The target was primosomal replication protein N.

Target sequence: MVELSNQLNLGGSVSKPPKLTTSPAGIKHLRFVFDHQSEQQEAGLPRRSFVRILVVLSGSEAPQWANELTVGTQLQVTGFLNRIEDKNGVGKLVLHARQLVKI

Starting binder sequence: GSSDEDDRMDNALLQDYLQDYKRELPEFIAKSVAEIRANGAGGLVPEFLALGKKAWDELVSRDFRSFLDLFDWWDEYQPQFKRILARQ

The predicted pose of the binder on its target:
Amino acid sequence: MVELSNQLNLGGSVSKPPKLTTSPAGIKHLRFVFDHQSEQQEAGLPRRSFVRILVVLSGSEAPQWANELTVGTQLQVTGFLNRIEDKNGVGKLVLHARQLVKI
Amino acid sequence: GSSDEDDRMDNALLQDYLQDYKRELPEFIAKSVAEIRANGAGGLVPEFLALGKKAWDELVSRDFRSFLDLFDWWDEYQPQFKRILARQ
Repeated sequence: MVELSNQLNLGGSVSKPPKLTTSPAGIKHLRFVFDHQSEQQEAGLPRRSFVRILVVLSGSEAPQWANELTVGTQLQVTGFLNRIEDKNGVGKLVLHARQLVKI
Repeated sequence: GSSDEDDRMDNALLQDYLQDYKRELPEFIAKSVAEIRANGAGGLVPEFLALGKKAWDELVSRDFRSFLDLFDWWDEYQPQFKRILARQ
């Protein structure tokens, strides 16, 4: 049986003010909207790539990042993808961050 | 049907966070009440428990669309609890 991978590395910038939520047990969940813009190749042709995705960072590092992140902060995010419905019932991807690195 | 299975897959993360919150909220309430009493502020306990019951009833009955709705919901309650705790 093959174990299925779920890993994404994505570079971009914080596009809206981050929000920090503290669970009833005190677990910190930081979320922010993250914009990726790049030029990629597909079949030898240039393609512009625009991705807007919600990033969630949970755990003990979240408060420090909540203090450091502002709109425009550039990051490389490593984590895994999940799916939610937004407030209008539209399916959206969420990136669960395992690591943030300022770039 | 496949629609029901698709709904379960879309809601898996929400269910994980809901399970966490349903475990955590009673523990938070019990710990906070113990702290209030230990600080000699037992007069605040009825107000704190009433807010706790209201939050619990909503947590178990509200139809959250996503974990974002759950987080936003708790963001409205947490300051109310903190305001009571600040008076001890």

All structures and effects on binding were computed predictions rather than measurements.

The substitution Y21L in the binder was predicted to weaken binding to the target greatly. In the starting design, Y21 lay in helix 1 and rested against S23 and P24 of the target. With leucine there, the binder could not be placed reliably. Aromatic rings often stack well on proline, and a smaller, branched side chain probably could not supply the same flat surface.

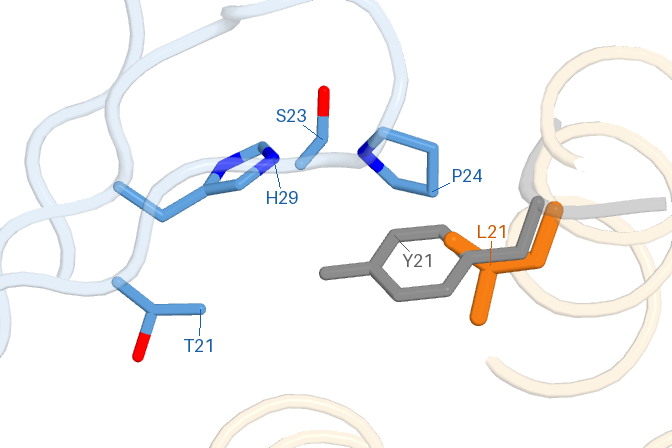
Y21L overlaid on the earlier design's pose, with the old side chain in gray, the new one in orange and target residues T21, S23, P24 and H29 in blue. Throughout, dashed lines are the polar contacts of just the one model drawn; the description keeps to bonds found in a majority of the models.

The Y21A/L68W variant was expected to leave the binder far less able to bind the target. Alanine removed the ring beside target S23 and P24, while tryptophan enlarged a helix 3 residue that had fitted against target R31, L54 and I84. No dependable complex emerged. Lost packing, crowding or both could have been responsible, and the starting design was retained.

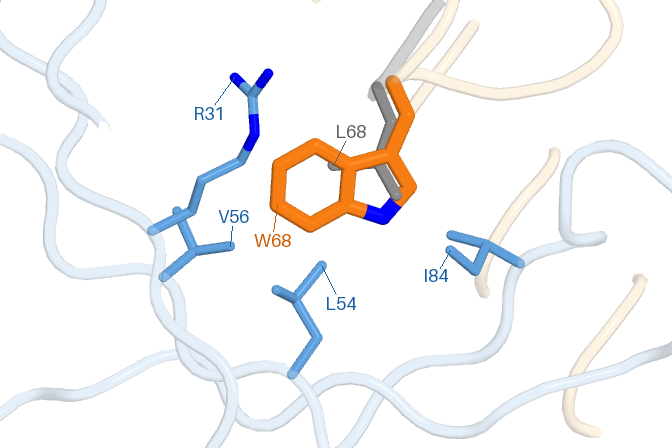
L68W overlaid on the earlier design's pose, with target R31, L54, V56 and I84.

The Y21K mutant looked like a large step backward in the prediction. The tyrosine that had met target S23 and P24 became a flexible, charged lysine, and the binder's position became uncertain. Lysine has a long hydrocarbon stem, but reach alone apparently could not replace a ring.

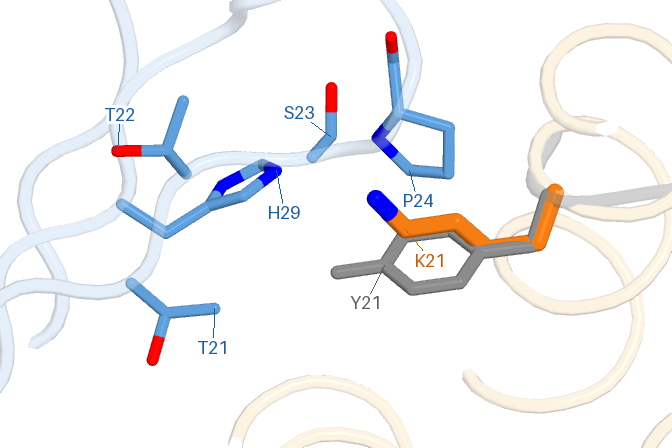
Y21K overlaid on the earlier design's pose, near target T21, S23, P24 and H29.

The model suggested that F67L/Q78K left affinity for the target lower than before. Both positions belonged to helix 3, where F67 had covered the target's hydrophobic V56, I84 and V94, and Q78 had formed a hydrogen bond to the backbone of target T22. The variant gave no trustworthy arrangement, and the effects of its two substitutions could not be separated.

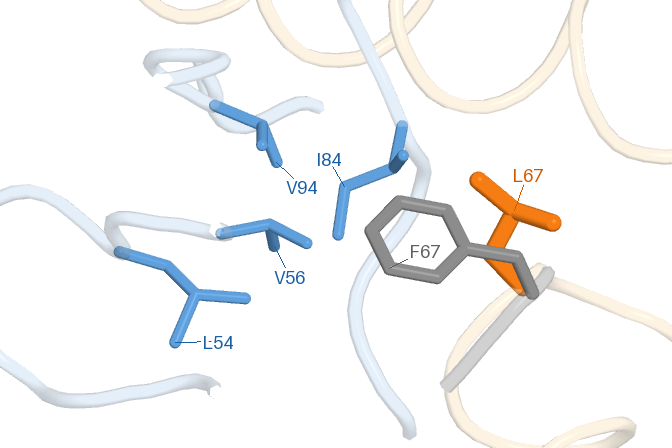
F67L overlaid on the earlier design's pose, with target L54, V56, I84 and V94.

Predicted engagement of the target by the R65K/F67L variant waned. Binder R65, in a loop, had only grazed target E85, D86, N88 and G89, and lysine preserved its charge. The new contacts could not be established. Because this design and the previous one shared F67L, poorer coverage of the target's hydrophobic patch was the likelier cause, although neither isolated it.

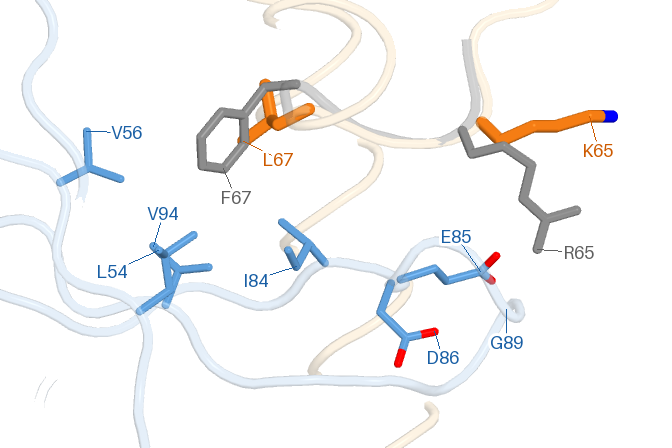
R65K/F67L overlaid on the earlier design's pose, near target V56, I84, E85, D86 and V94.

When the binder carried L13M, its computed affinity for the target rose sharply. In helix 1, methionine lay against target N82 and H96, just as leucine had. Elsewhere, binder R65 gained a hydrogen bond to the backbone of target D86, binder S66 met target I84, and binder F67 lost contact with target V94. The unbranched, more flexible methionine may have fitted the target's strands better and let the neighboring loop settle. This became the best design so far, and L13M was carried forward.

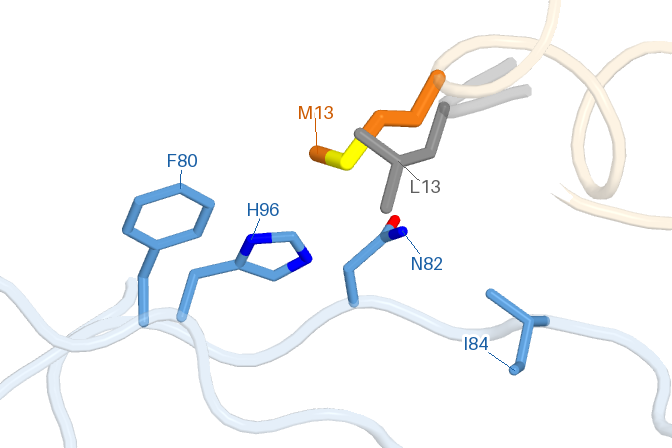
L13M with target F80, N82, I84 and H96.

Adding R65K to this binder left predicted binding about as it was. Arginine had leaned on target K87 and formed hydrogen bonds to the backbone of D86 and K87, whereas lysine merely brushed target E85. Those bonds between loops therefore seemed to contribute little, perhaps because water could replace them. The substitution was not kept.

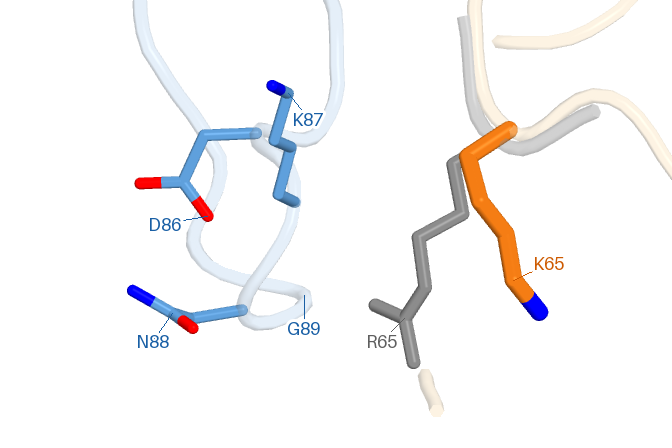
R65K with target D86, K87, N88 and G89.

The E24I variant was predicted to be less able to bind the target than the best design so far. Binder E24, in helix 1, had touched target P24 and A25 while forming hydrogen bonds to S23 and the backbone of A25. Isoleucine kept the packing but could make neither bond, and binder M13 also shifted from target N82 to F80. The polar end of glutamate appeared to matter here.

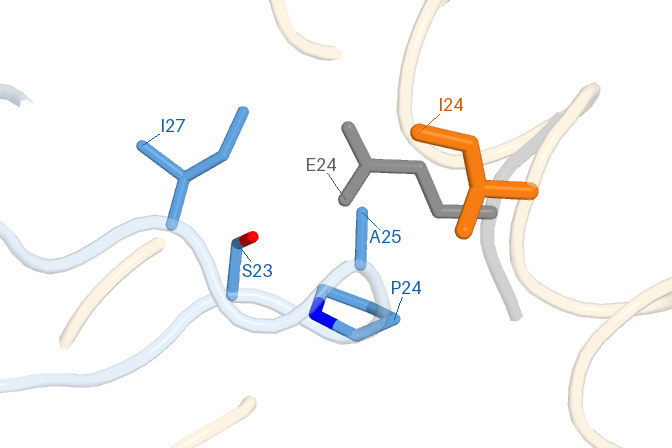
E24I with target S23, P24, A25 and I27.

F67L, this time added alone to the L13M design, looked like a major setback for modelled binding. Phenylalanine had been in contact with target I84 and H96, but the leucine variant had no well-defined binding position. With the substitution isolated, hydrophobicity alone seemed insufficient, and the site probably required the size or flatness of the ring.

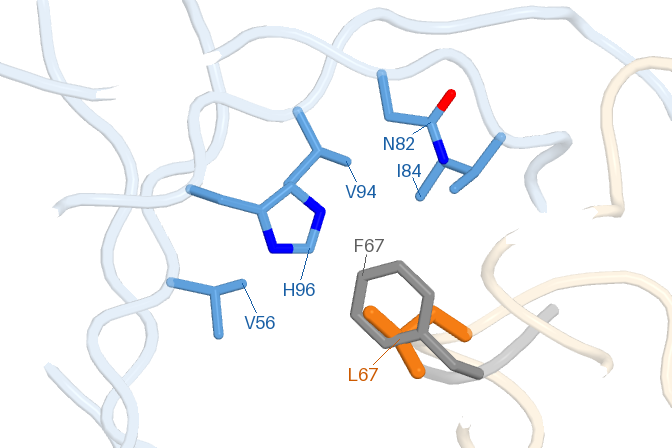
F67L with target V56, N82, I84, V94 and H96.

The model suggested that D75W left affinity roughly where it was. Aspartate in helix 3 had formed a salt bridge with target K19 and touched T21. Tryptophan lay against both and donated a hydrogen bond to the backbone of target L20. Binder Q78 also gained a hydrogen bond to target T22, while binder R65 lost its bond to target D86. Gains and losses may have balanced, and aspartate was retained.

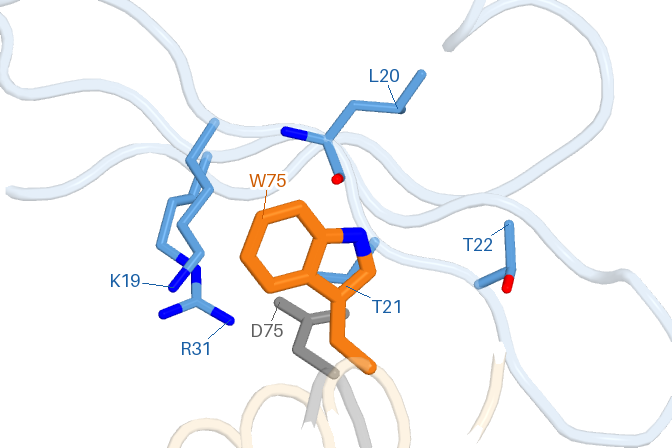
D75W with target K19, L20, T21, T22 and R31.

Computed engagement of the target by the F71H variant fell steeply. F71, in helix 3, had sat against target T21, H29 and R31, and with histidine the complex was no longer predicted with confidence. Histidine is also aromatic, but it is smaller and more polar, which suggested that this site favored a broad nonpolar face.

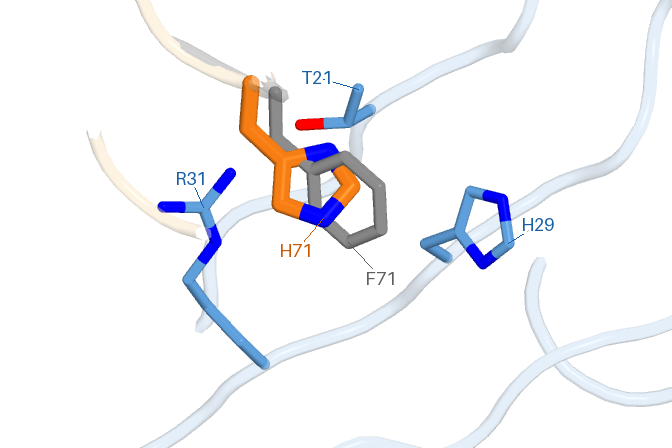
F71H overlaid on the earlier design's pose, with target T21, H29 and R31.

With F71T in the binder, expected affinity also dropped far below that of the best design so far. Again there was no reliable placement from which to read new contacts. Threonine is short and partly polar, and presumably could not span target T21, H29 and R31 as phenylalanine had.

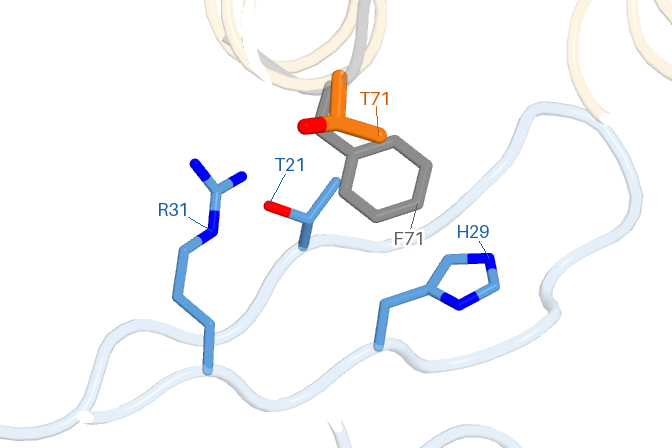
F71T overlaid on the earlier design's pose, with target T21, H29 and R31.

Y17F in the binder left predicted binding essentially unchanged. This helix 1 residue rested on target H29 whether it was tyrosine or phenylalanine. The two differ only by a hydroxyl group, so that group appeared dispensable, although the need for the ring itself was not tested. Tyrosine stayed.

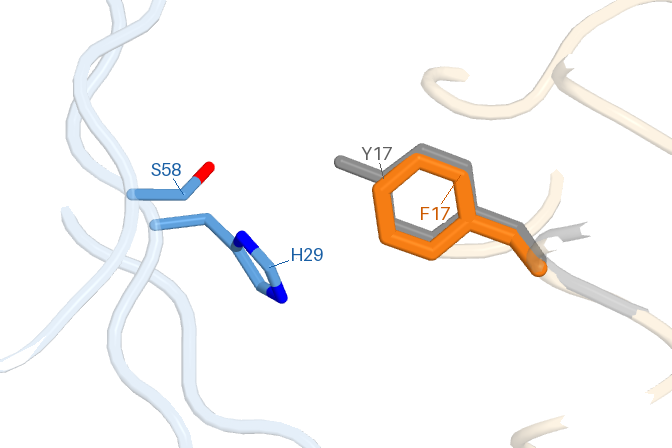
Y17F with target H29 and S58.

The Y21L/W74Y variant was expected to be much less able to bind the target. Binder Y21 and W74 had met target S23 and P24 from helices 1 and 3, and W74 had also formed a hydrogen bond to the backbone of target T22. The variant found no convincing position. Since Y21L alone had been very damaging in the starting design, this result said little about W74Y.

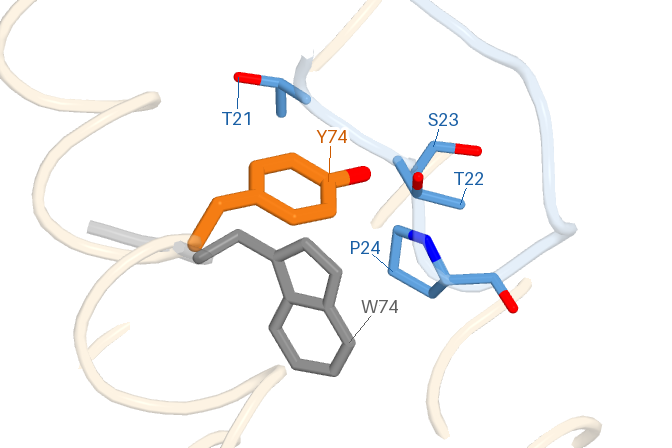
W74Y overlaid on the earlier design's pose, with target T21, T22, S23 and P24.

The L68Q mutant looked like a long step backward in computed binding. Leucine had nestled against target R31, L54 and I84, whereas glutamine left the binder's placement unresolved. An amide is costly to bury without hydrogen-bond partners, and it was probably ill suited to a surface formed by two hydrophobic residues and an arginine's stem.

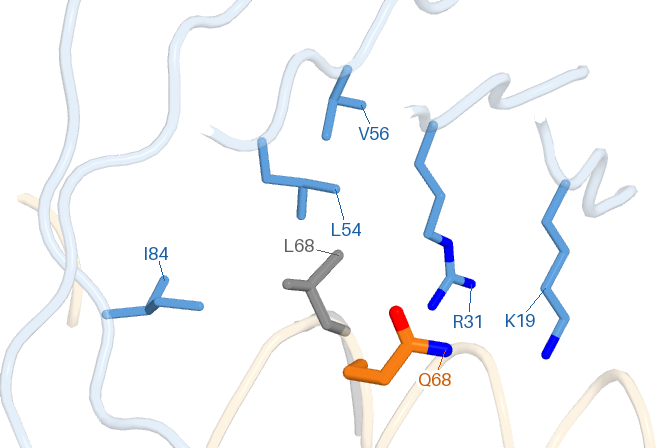
L68Q overlaid on the earlier design's pose, with target K19, R31, L54, V56 and I84.

The model suggested that Q78R left affinity higher than before. In the L13M design, glutamine had only skimmed target T22 and S23, but the longer arginine settled against T22. Binder M13 gained contact with target F80, and binder R65 exchanged its packing against target K87 for a salt bridge with E85. These changes apparently outweighed any repulsion from the target's nearby K28. L13M/Q78R became the best design so far.

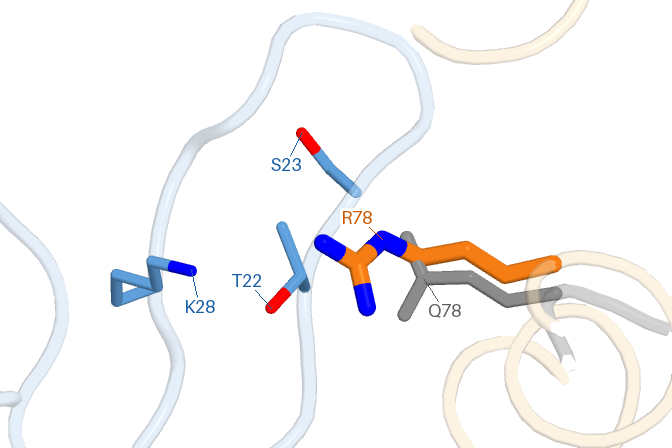
Q78R with target T22, S23 and K28.

Predicted engagement of the target intensified when D7R/D10S was added. In helix 1, D10 had formed a salt bridge with target R83 but had also been near the negatively charged target E85. Serine made a hydrogen bond to R83 and rested against E85. Binder D7 had had no consistent partner, and arginine there only just reached E85. Binder R65 regained target K87, while binder M13 and L68 lost target F80 and I84, respectively. Relief of charge repulsion was a plausible explanation, though neither substitution could be credited alone. Both were carried forward.

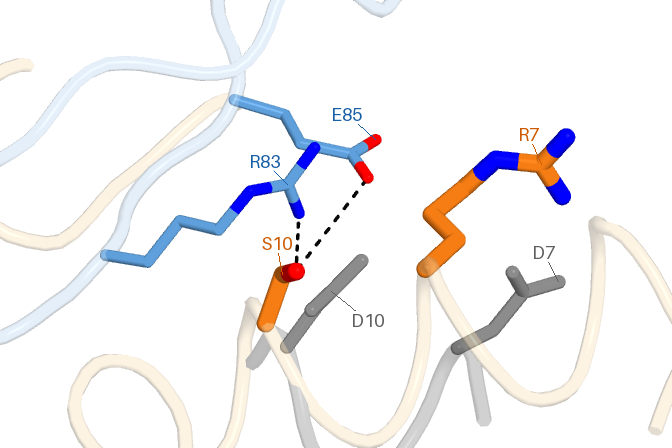
D7R/D10S with target R83 and E85.

When the binder carried R65E, its expected affinity held about steady. Arginine had touched target K87, while glutamate touched both D86 and K87 and formed a hydrogen bond to the backbone of K87. That even a charge reversal was tolerated suggested that this loop position was permissive. The substitution was not adopted.

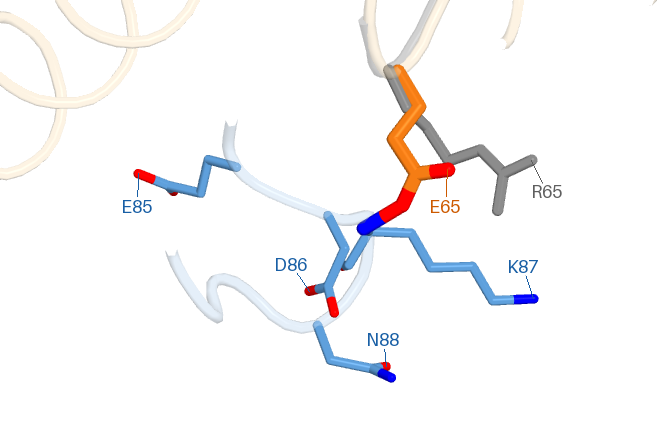
R65E with target E85, D86, K87 and N88.

The best design overall carried D7R/D10S/L13M/Q78R. It was predicted to bind far better than the starting design, and its interface was modelled with confidence.

Final binder sequence: GSSDEDRRMSNAMLQDYLQDYKRELPEFIAKSVAEIRANGAGGLVPEFLALGKKAWDELVSRDFRSFLDLFDWWDEYRPQFKRILARQ

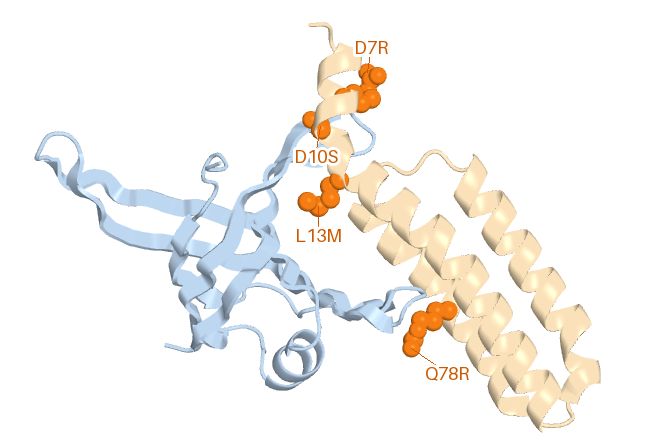
The whole final complex, with the target in pale blue, the binder in pale orange and the side chains that differ from the start as orange spheres.

For this target, the predictions favored a binder that laid nonpolar side chains from helix 3 across the target's strands: phenylalanine at position 67 against target I84 and H96, leucine at 68 against target R31, and phenylalanine at 71 against target H29. Around target S23, P24 and A25, they favored an aromatic ring at binder position 21 and a hydrogen-bonding glutamate at 24. Binder W74 joined this second patch, and binder D72 formed salt bridges with target K19 and R31, but neither contribution was tested in isolation.

Around these anchors, the predictions preferred methionine at binder position 13 beside target N82 and H96, arginine at 78 reaching target T22, and arginine at 7 together with serine at 10 in place of two aspartates near target E85. Binder positions 17, 65 and 75 tolerated the replacements tried. The changes to avoid were removing the ring at 21 or 67, placing a smaller or more polar residue at 71, putting a polar amide at 68, and giving up the hydrogen bonds at 24.